A minibinder against a D-arabinono-1,4-lactone oxidase domain protein

The target was a D-arabinono-1,4-lactone oxidase C-terminal domain-containing protein from Thermogemmatispora tikiterensis, possibly a single domain of it.

Target sequence: MPALSATVSRISALGVASVDEIDYPHRIFATPRLVRFVEMEYSIPADQLRPVLEEIRACIEEQRFKVHFPVECRFVKGDDIWLSPAYGRDSAYVAVHMYKGMEYKPYFRHVEAIFRRYEGRPHWGKIHTRRAEELATLYPRWHDFRRLRAQLDPQGVFLNPYLRELFAADEPIPVSASQPDPDGL

Starting minibinder, 67 residues: MPTLRIRDSDDRAELVREVQEFWREYRDSGEIVIELQSPAPNFPLEEIIRRARDANTVRLVFHFPSR

The predicted pose of the binder on its target:
């Protein structure tokens, strides 16, 4: 959906297309791929990149994961966009991949546990297991964004099913309800 | 796209100089790549982070050999 992706990117880039200072969330979908890899990407504070990389290396060696794609990192200067992965901190984006035909969940589970310890913010359009309750604690302006978004798009025209679930999630979970297993990681 | 392949070396100052020279030559490029074939304790990550803040989109590529 190139036209939708461009629209979402422009809204994020403008931050306030037709509204004052609203920060649109990170891209809703990743670039289409013909490759057979799955990907997880997190943003961590840039000054923590070395210990994160050392833990990932140790994890691959200790668990003997068959990692065929290199680990890729990018640096992004901190910004003031409310739901940006780089909000308020210079950041390193760290991406891990696994061939889709191989078992990838143990590798991603171990690496995600590392990212969690370093206040990692997941790329929402890629594989991750963070629930909305956790995401709300990672972005200081989460509730401000929810409030403004609801004022500007009360019918949820710009929400896909994933985003609708995320922004509904700060309601209390009933004590008597079972928690579903989020994804089997 | 300009690519620097950093070797494993005990001489951190030499590696820092290689990064500085690479940046001097390619600082006007939109994206640069720095590639490491194996973990290196003297890899000048902090120097790369410092420079990436000011100029280029930098992609680091780390190959972790499997056993």
């Amino acid at each position: 959906m190139p036209a939708l992706s461009a629209t979402v990117s422009r809204i994020s880039a403008l931050g306030v297309a037709s509204v004052d200072e609203i920060d649109y969330p990170h891209r809703i979908f990743a670039t289409p791929r013909l490759v057979r890899f799955v990907e997880m990407e997190y943003s961590i504070p840039a000054d923590q990149l070395r210990p994160v990389l050392e833990e990932i290396r140790a994890c691959i060696e200790e668990q003997r994961f068959k990692v065929h794609f290199p680990v890729e990192c990018r640096f992004v200067k901190g910004d003031d966009i409310w739901l940006s992965p780089a909000y308020g901190r210079d950041s390193a984006y760290v991406a891990v991949h696994m061939y889709k035909g191989m078992e990838y969940k143990p590798y991603f589970r171990h690496v995600e546990a590392i990212f969690r310890r370093y206040e990692g913010r997941p790329h929402w359009g890629k594989i991750h297991t963070r629930r909305a309750e956790e995401l709300a604690t990672l972005y200081p302006r989460w509730h401000d964004f929810r409030r403004l978004r609801a004022q500007l798009d009360p019918q949820g025209v710009f929400l896909n099913p994933y985003l609708r679930e995320l922004f509904a999630a700060d309601e209390p979970i009933p004590v008597s309800a079972s928690q579903p297993d989020p994804d089997g990681l | 796209m300009p690519t620097l392949r950093i070797r494993d070396s005990d001489d951190r100052a030499e590696l820092v100089r290689e990064v500085q020279e690479f940046w001097r030559e390619y600082r006007d490029s939109g994206e640069i790549v720095i590639e490491l074939q194996s973990p290196a304790p003297n890899f000048p990550l902090e120097e790369i982070i410092r420079r990436a803040r000011d100029a280029n989109t930098v992609r680091l590529v780390f190959h972790f050999p499997s056993r």

The target's site comprised a helix face from Ala46 to Glu61, a loop including Val67 and Pro70, and a strand from Val71 to Val76. All structures and binding effects here were model predictions, not experimental findings. Each design was built from and compared with the reference, the best sequence up to that point.

The first design carried p.Phe62Gly. In the binder's third strand, Phe62 had rested against target Leu53 and Cys73 and formed a backbone hydrogen bond with Val71. The modelled interface was plausibly less stable, and the reference stayed. No reliable pose emerged. Glycine probably left a hydrophobic space unfilled and made the strand more flexible.

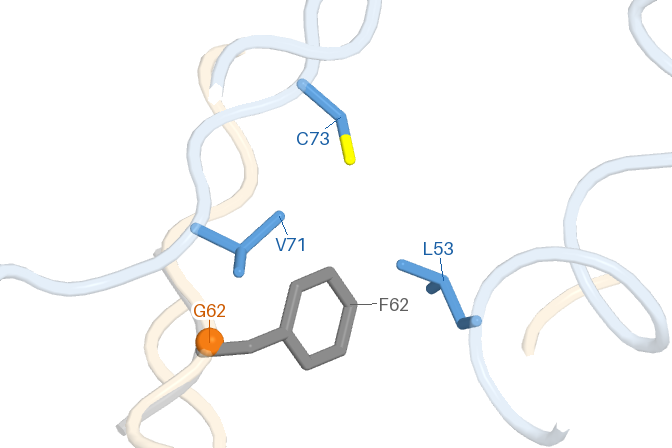
The p.Phe62Gly replacement near target Leu53, Val71 and Cys73, with the old side chain gray, the new one orange and target residues blue. These views use one predicted model apiece and draw its polar contacts as dashes; the text follows the consensus of the predictions, so the two can differ.

The replacement p.Arg67Lys changed the binder's terminal residue, which had no steady contact with the target. Predicted affinity was about the same, and arginine was retained. Lysine also found no partner, as suited a like-for-like exchange outside the contact surface.

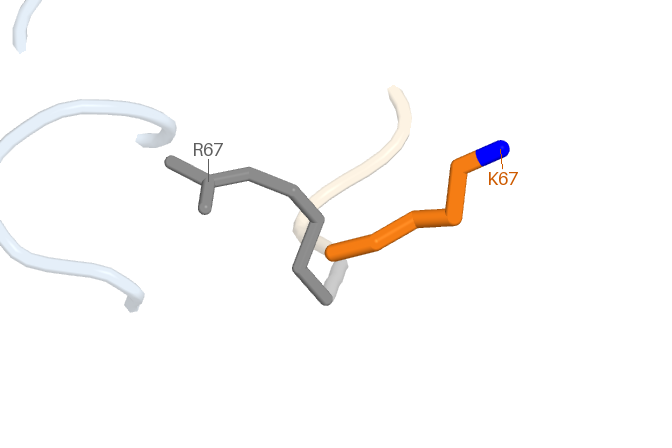
The p.Arg67Lys replacement, with the old binder laid onto the new pose and no target residue close enough to draw.

One design combined p.His63Val and p.Phe64Ile. Binder His63 had leaned on target Pro70, and Phe64, just beyond the strand, on Arg57, Ile60 and Val71. The variant looked like a worse binder in the model and was dropped. Its placement was uncertain. The smaller, branched side chains may have covered this surface poorly, though neither could be blamed individually.

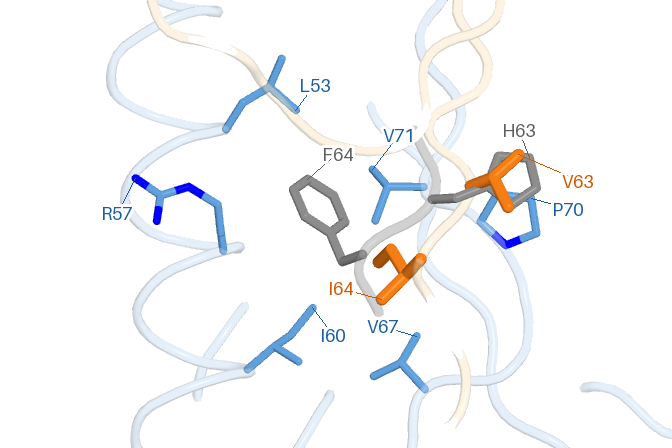
The p.His63Val and p.Phe64Ile variant laid onto the earlier pose, near target Leu53, Arg57, Ile60, Val67, Pro70 and Val71.

In the binder's second helix, p.Leu45Tyr replaced a residue lying against target Leu49 and Arg50. Predicted engagement persisted essentially unchanged, and leucine stayed. Tyrosine met target Arg50 and Leu53, while binder Phe43 lost its hydrogen bond to Arg50 and Leu60 its packing against Cys73. The ring seemed to trade contacts without net benefit.

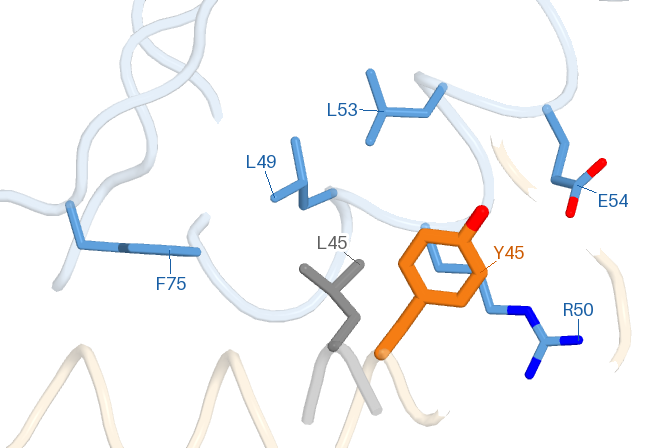
The p.Leu45Tyr replacement near target Leu49, Arg50, Leu53, Glu54 and Phe75.

The replacements p.Arg53Ala and p.Leu60Arg came together. Binder loop residue Arg53 had formed a salt bridge with target Asp90, while strand residue Leu60 had bonded backbone to backbone with Cys73 and lain against Cys73 and Phe75. The binder's predicted hold was far weaker, and both were discarded. No dependable pose was found. Losing the salt bridge, placing a charge on a nonpolar patch, or both could have been responsible.

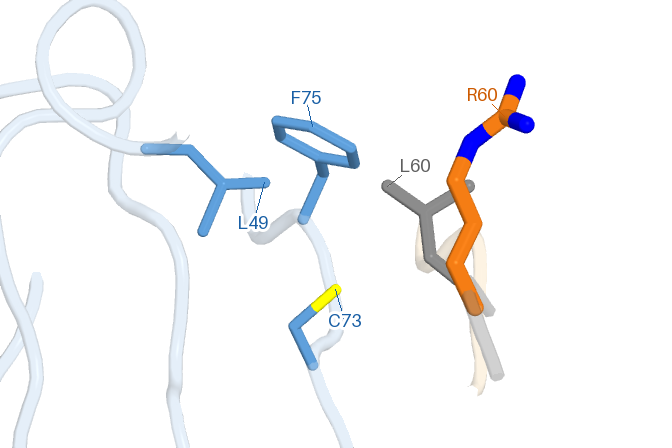
The p.Leu60Arg replacement near target Leu49, Cys73 and Phe75.

The replacement p.Ser38Leu altered a binder loop residue with no steady target contact. Computed binding showed a gain, and this design became the reference. Leu38 reached target Arg57, and binder Phe62 gained packing against Val71, although Leu60 lost its packing against Cys73. Leucine probably covered the hydrocarbon stem of Arg57, which the short, polar serine could not.

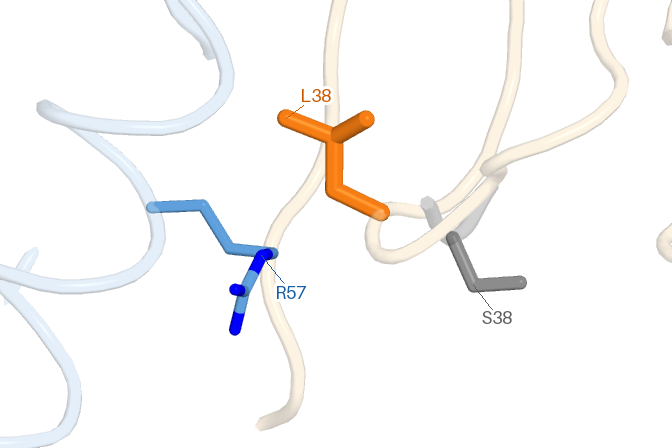
The p.Ser38Leu replacement beside target Arg57.

In the binder's second helix, p.Ile48Ala changed a residue that only grazed target Phe75. The modelled interface was plausibly less stable, so isoleucine stayed. Alanine made no steady contact, the pose moved, and binder Pro39 left target Arg57. Nonpolar bulk here may have helped position the helix, even with little direct contact.

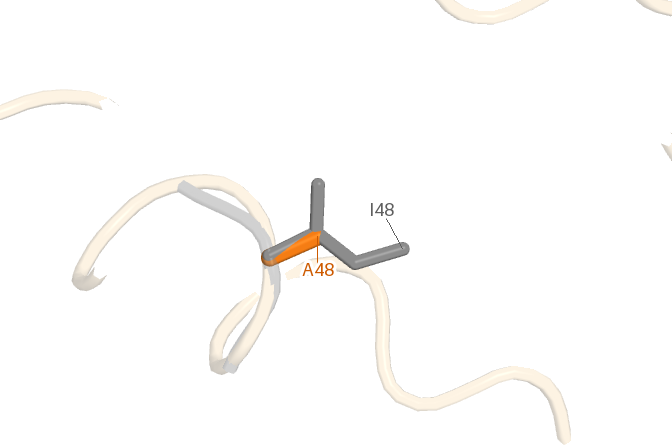
The p.Ile48Ala replacement, with the old binder laid onto the new pose and no target residue close enough to draw.

With p.Phe62Leu, the binder exchanged the ring that lay against target Leu53, Val71 and Cys73. Predicted affinity was higher, and the design became the reference. Leu62 kept Leu53, Val71 and the backbone bond to Val71 but gave up Cys73. Meanwhile, binder Leu60 regained Cys73 and Val58 packed against target Phe75. Leucine apparently supplied the hydrophobic filling that glycine lacked, while letting the strand settle better than phenylalanine did.

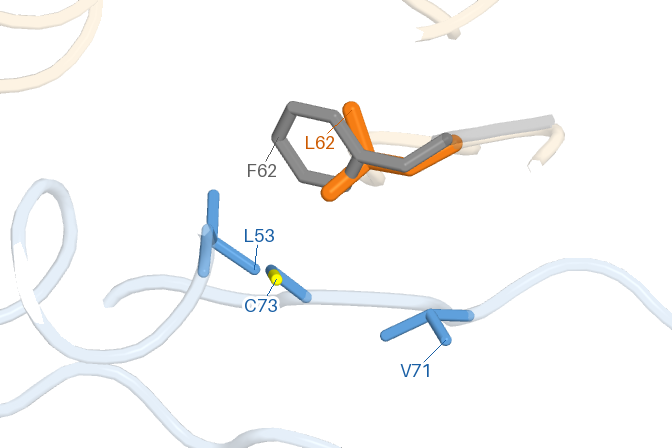
The p.Phe62Leu replacement near target Leu53, Val71 and Cys73.

The replacement p.Phe43Tyr added a hydroxyl to a binder loop residue whose backbone accepted a hydrogen bond from target Arg50. In the model, the variant looked like a far worse binder and was set aside. Tyr43 had no steady contact. Binder Arg53 reached target Phe75, but Leu45, Ile49 and Val58 lost their packing against target Leu49, Ala46 and Phe75, respectively. The hydroxyl may have been hard to accommodate in the binder's own fold.

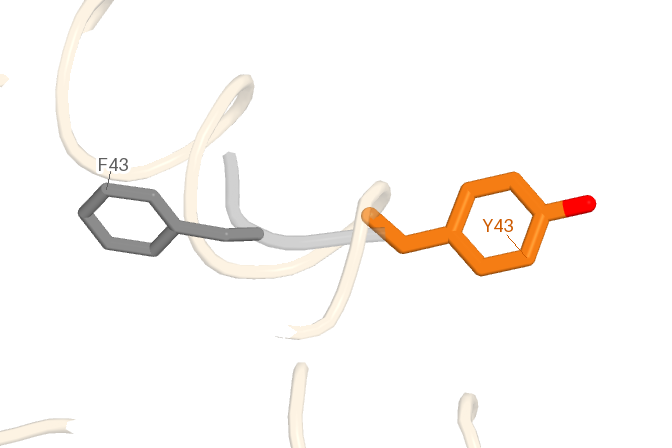
The p.Phe43Tyr replacement, with no target residue close enough to draw.

Another design paired p.Phe43Ile with p.Ser66Pro. These binder loop residues had hydrogen-bonded to target Arg50 and the backbone of Val67, respectively. Modelled engagement remained about level, and neither was adopted. Both bonds disappeared, as did the same packing lost with Tyr43, so those losses alone did not explain the tyrosine result. New contacts, from binder Ile49 to target Arg50 and from binder Arg53 to Ala46 and Asp47, may have compensated.

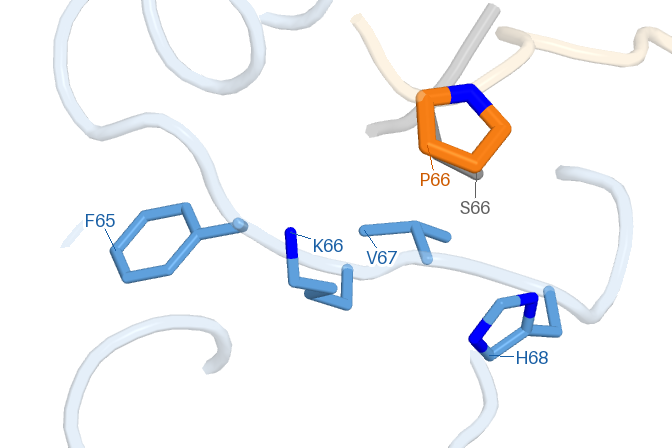
The p.Ser66Pro replacement near target Phe65, Lys66, Val67 and His68.

The replacement p.Phe64Glu exchanged a binder ring then resting on target Ile56, Arg57, Ile60 and Val71. The predicted hold was much weaker, and the reference stood. Glutamate merely brushed Ile60, and the pose shifted, with binder Thr57 reaching target Arg74. A carboxylate was probably costly to bury on this largely hydrophobic patch, despite the nearby Arg57.

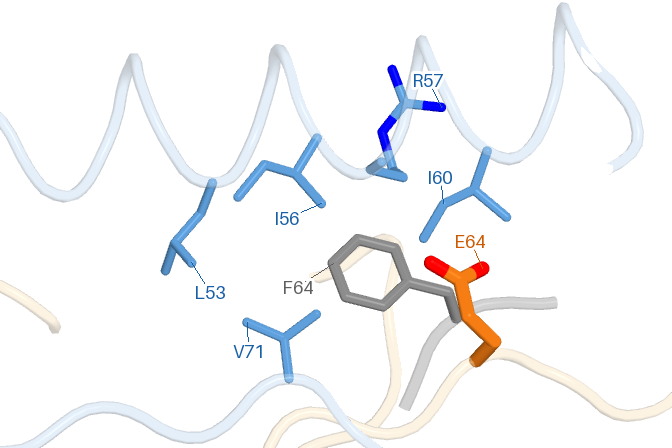
The p.Phe64Glu replacement near target Leu53, Ile56, Arg57, Ile60 and Val71.

The replacements p.Arg59Leu and p.Phe64Pro were made together. Binder strand residue Arg59 had formed a salt bridge with target Glu72, and Phe64 had covered the patch around Ile60. Computed binding improved, and the pair entered the reference. Pro64 had no steady contact, while the strand slipped by a residue, so that Leu59 took over from Leu60 the backbone bond to target Cys73 and nestled against Cys73 and Phe75. Binder Glu31 gained a salt bridge to target Arg74, and Leu38 lay against Leu53 and Arg57. The new alignment may have made the ring dispensable, but neither replacement was tested alone.

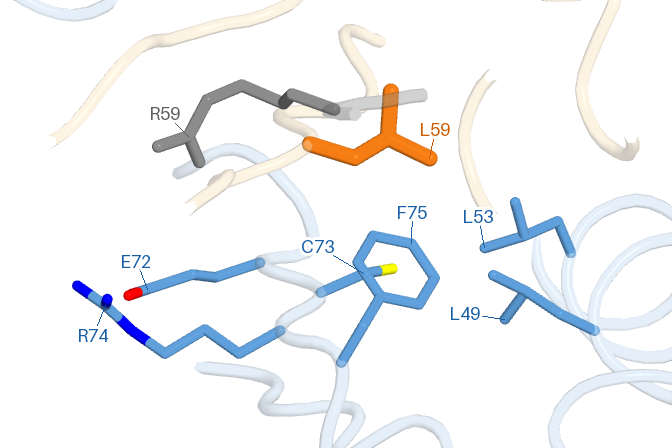
The p.Arg59Leu replacement near target Leu49, Leu53, Glu72, Cys73, Arg74 and Phe75.

The replacement p.Pro41Arg changed a binder loop residue in marginal contact with target Arg50. The modelled interface was plausibly far less stable, and the design was not kept. Arg41 likewise only skimmed Arg50. The pose moved, returning binder Leu60 to target Cys73 and taking Val58 off Glu72 and Arg74. In this setting, the loop seemed to lose proline's rigidity without gaining a partner for the charge.

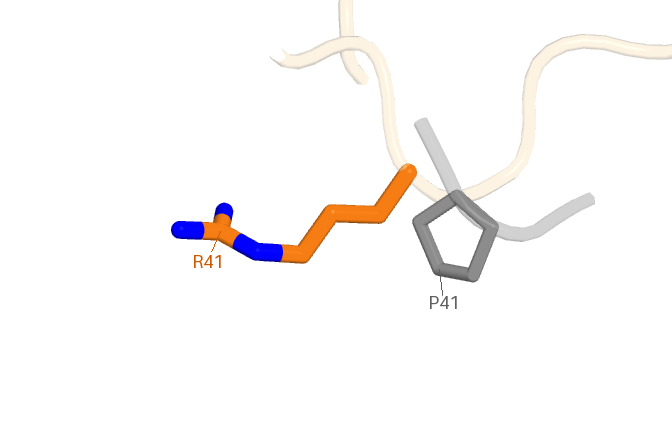
The p.Pro41Arg replacement, with no target residue close enough to draw.

A further design joined p.Leu60Arg and p.Val61Tyr. In the slipped strand, binder Leu60 had touched target Pro70 and Glu72, while Val61 had touched Leu53 and bonded to the Val71 backbone. Predicted affinity was lower, and the reference remained. Both new residues preserved those contacts, and Arg60 added a salt bridge to Glu72. However, the pose shifted, separating binder Leu38 from target Leu53 and Ile49 from Ala46, while other contacts formed. Tyrosine may have crowded the space, though its effect could not be separated from arginine's.

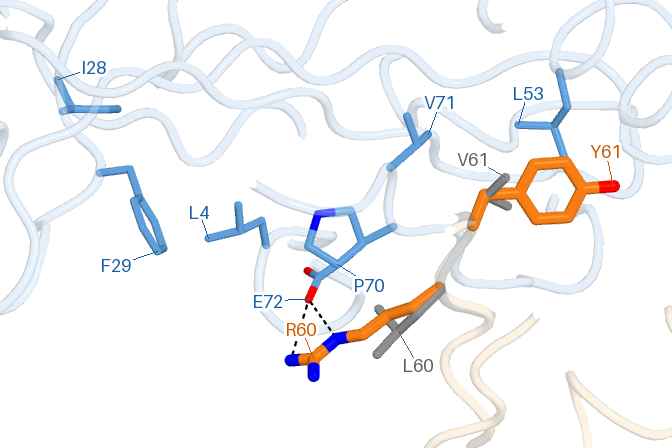
The p.Leu60Arg and p.Val61Tyr replacements near target Leu4, Ile28, Phe29, Leu53, Pro70, Val71 and Glu72.

The replacement p.Pro41Arg was also combined with p.Ile48Val. Binder Pro41 and Ile48 had made only glancing contact with target Arg50 and Phe75, respectively. The variant looked like a better binder in the model and became the reference. In a shifted pose, Val48 sat against Phe75, while Arg41 formed a salt bridge with target Glu54 and a backbone hydrogen bond to Arg50, despite the like charge of Arg57 nearby. Binder Leu38 gained target Ile56, and Pro39 gained Leu53 and Glu54. Since Arg41 alone had fared poorly, valine probably allowed a seating in which arginine could pair, although valine was never tested by itself.

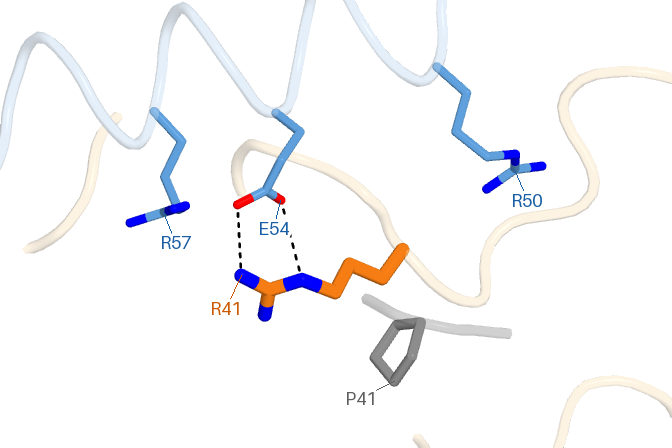
The p.Pro41Arg replacement near target Arg50, Glu54 and Arg57.

This design was the best overall, predicted to bind far better than the start through a confidently modelled interface. It carried p.Ser38Leu, p.Pro41Arg, p.Ile48Val, p.Arg59Leu, p.Phe62Leu and p.Phe64Pro.

Final sequence: MPTLRIRDSDDRAELVREVQEFWREYRDSGEIVIELQLPARNFPLEEVIRRARDANTVLLVLHPPSR

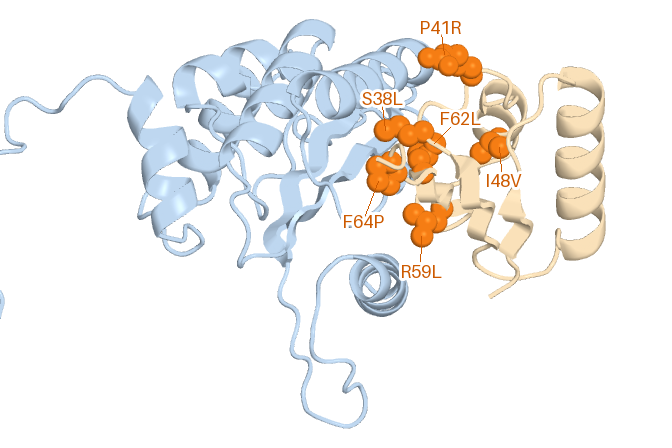
The final complex, with the target pale blue, the binder pale orange and side chains that differ from the start as orange spheres.

The predictions favored a binder strand paired with the target's strand, ultimately in its original alignment, with binder Leu60 bonded to target Cys73 and Leu62 to Val71. Aliphatic side chains carried much of the interface: binder Leu62 and Leu38 around target Leu53 and Val71, Leu45 at Leu49, and Val48, Ile49, Val58 and Leu60 around Phe75. Polar contacts completed it, with binder Glu46 and the loop backbone meeting target Arg50, Glu31 meeting Arg74, and Arg41 meeting Glu54. Arg41 was favored only alongside Val48, and Leu59 and Pro64 were supported only as a pair. The predictions disfavored stripping binder position 62 to glycine or 48 to alanine, tyrosine at 43, glutamate at 64, and both combinations containing arginine at 60.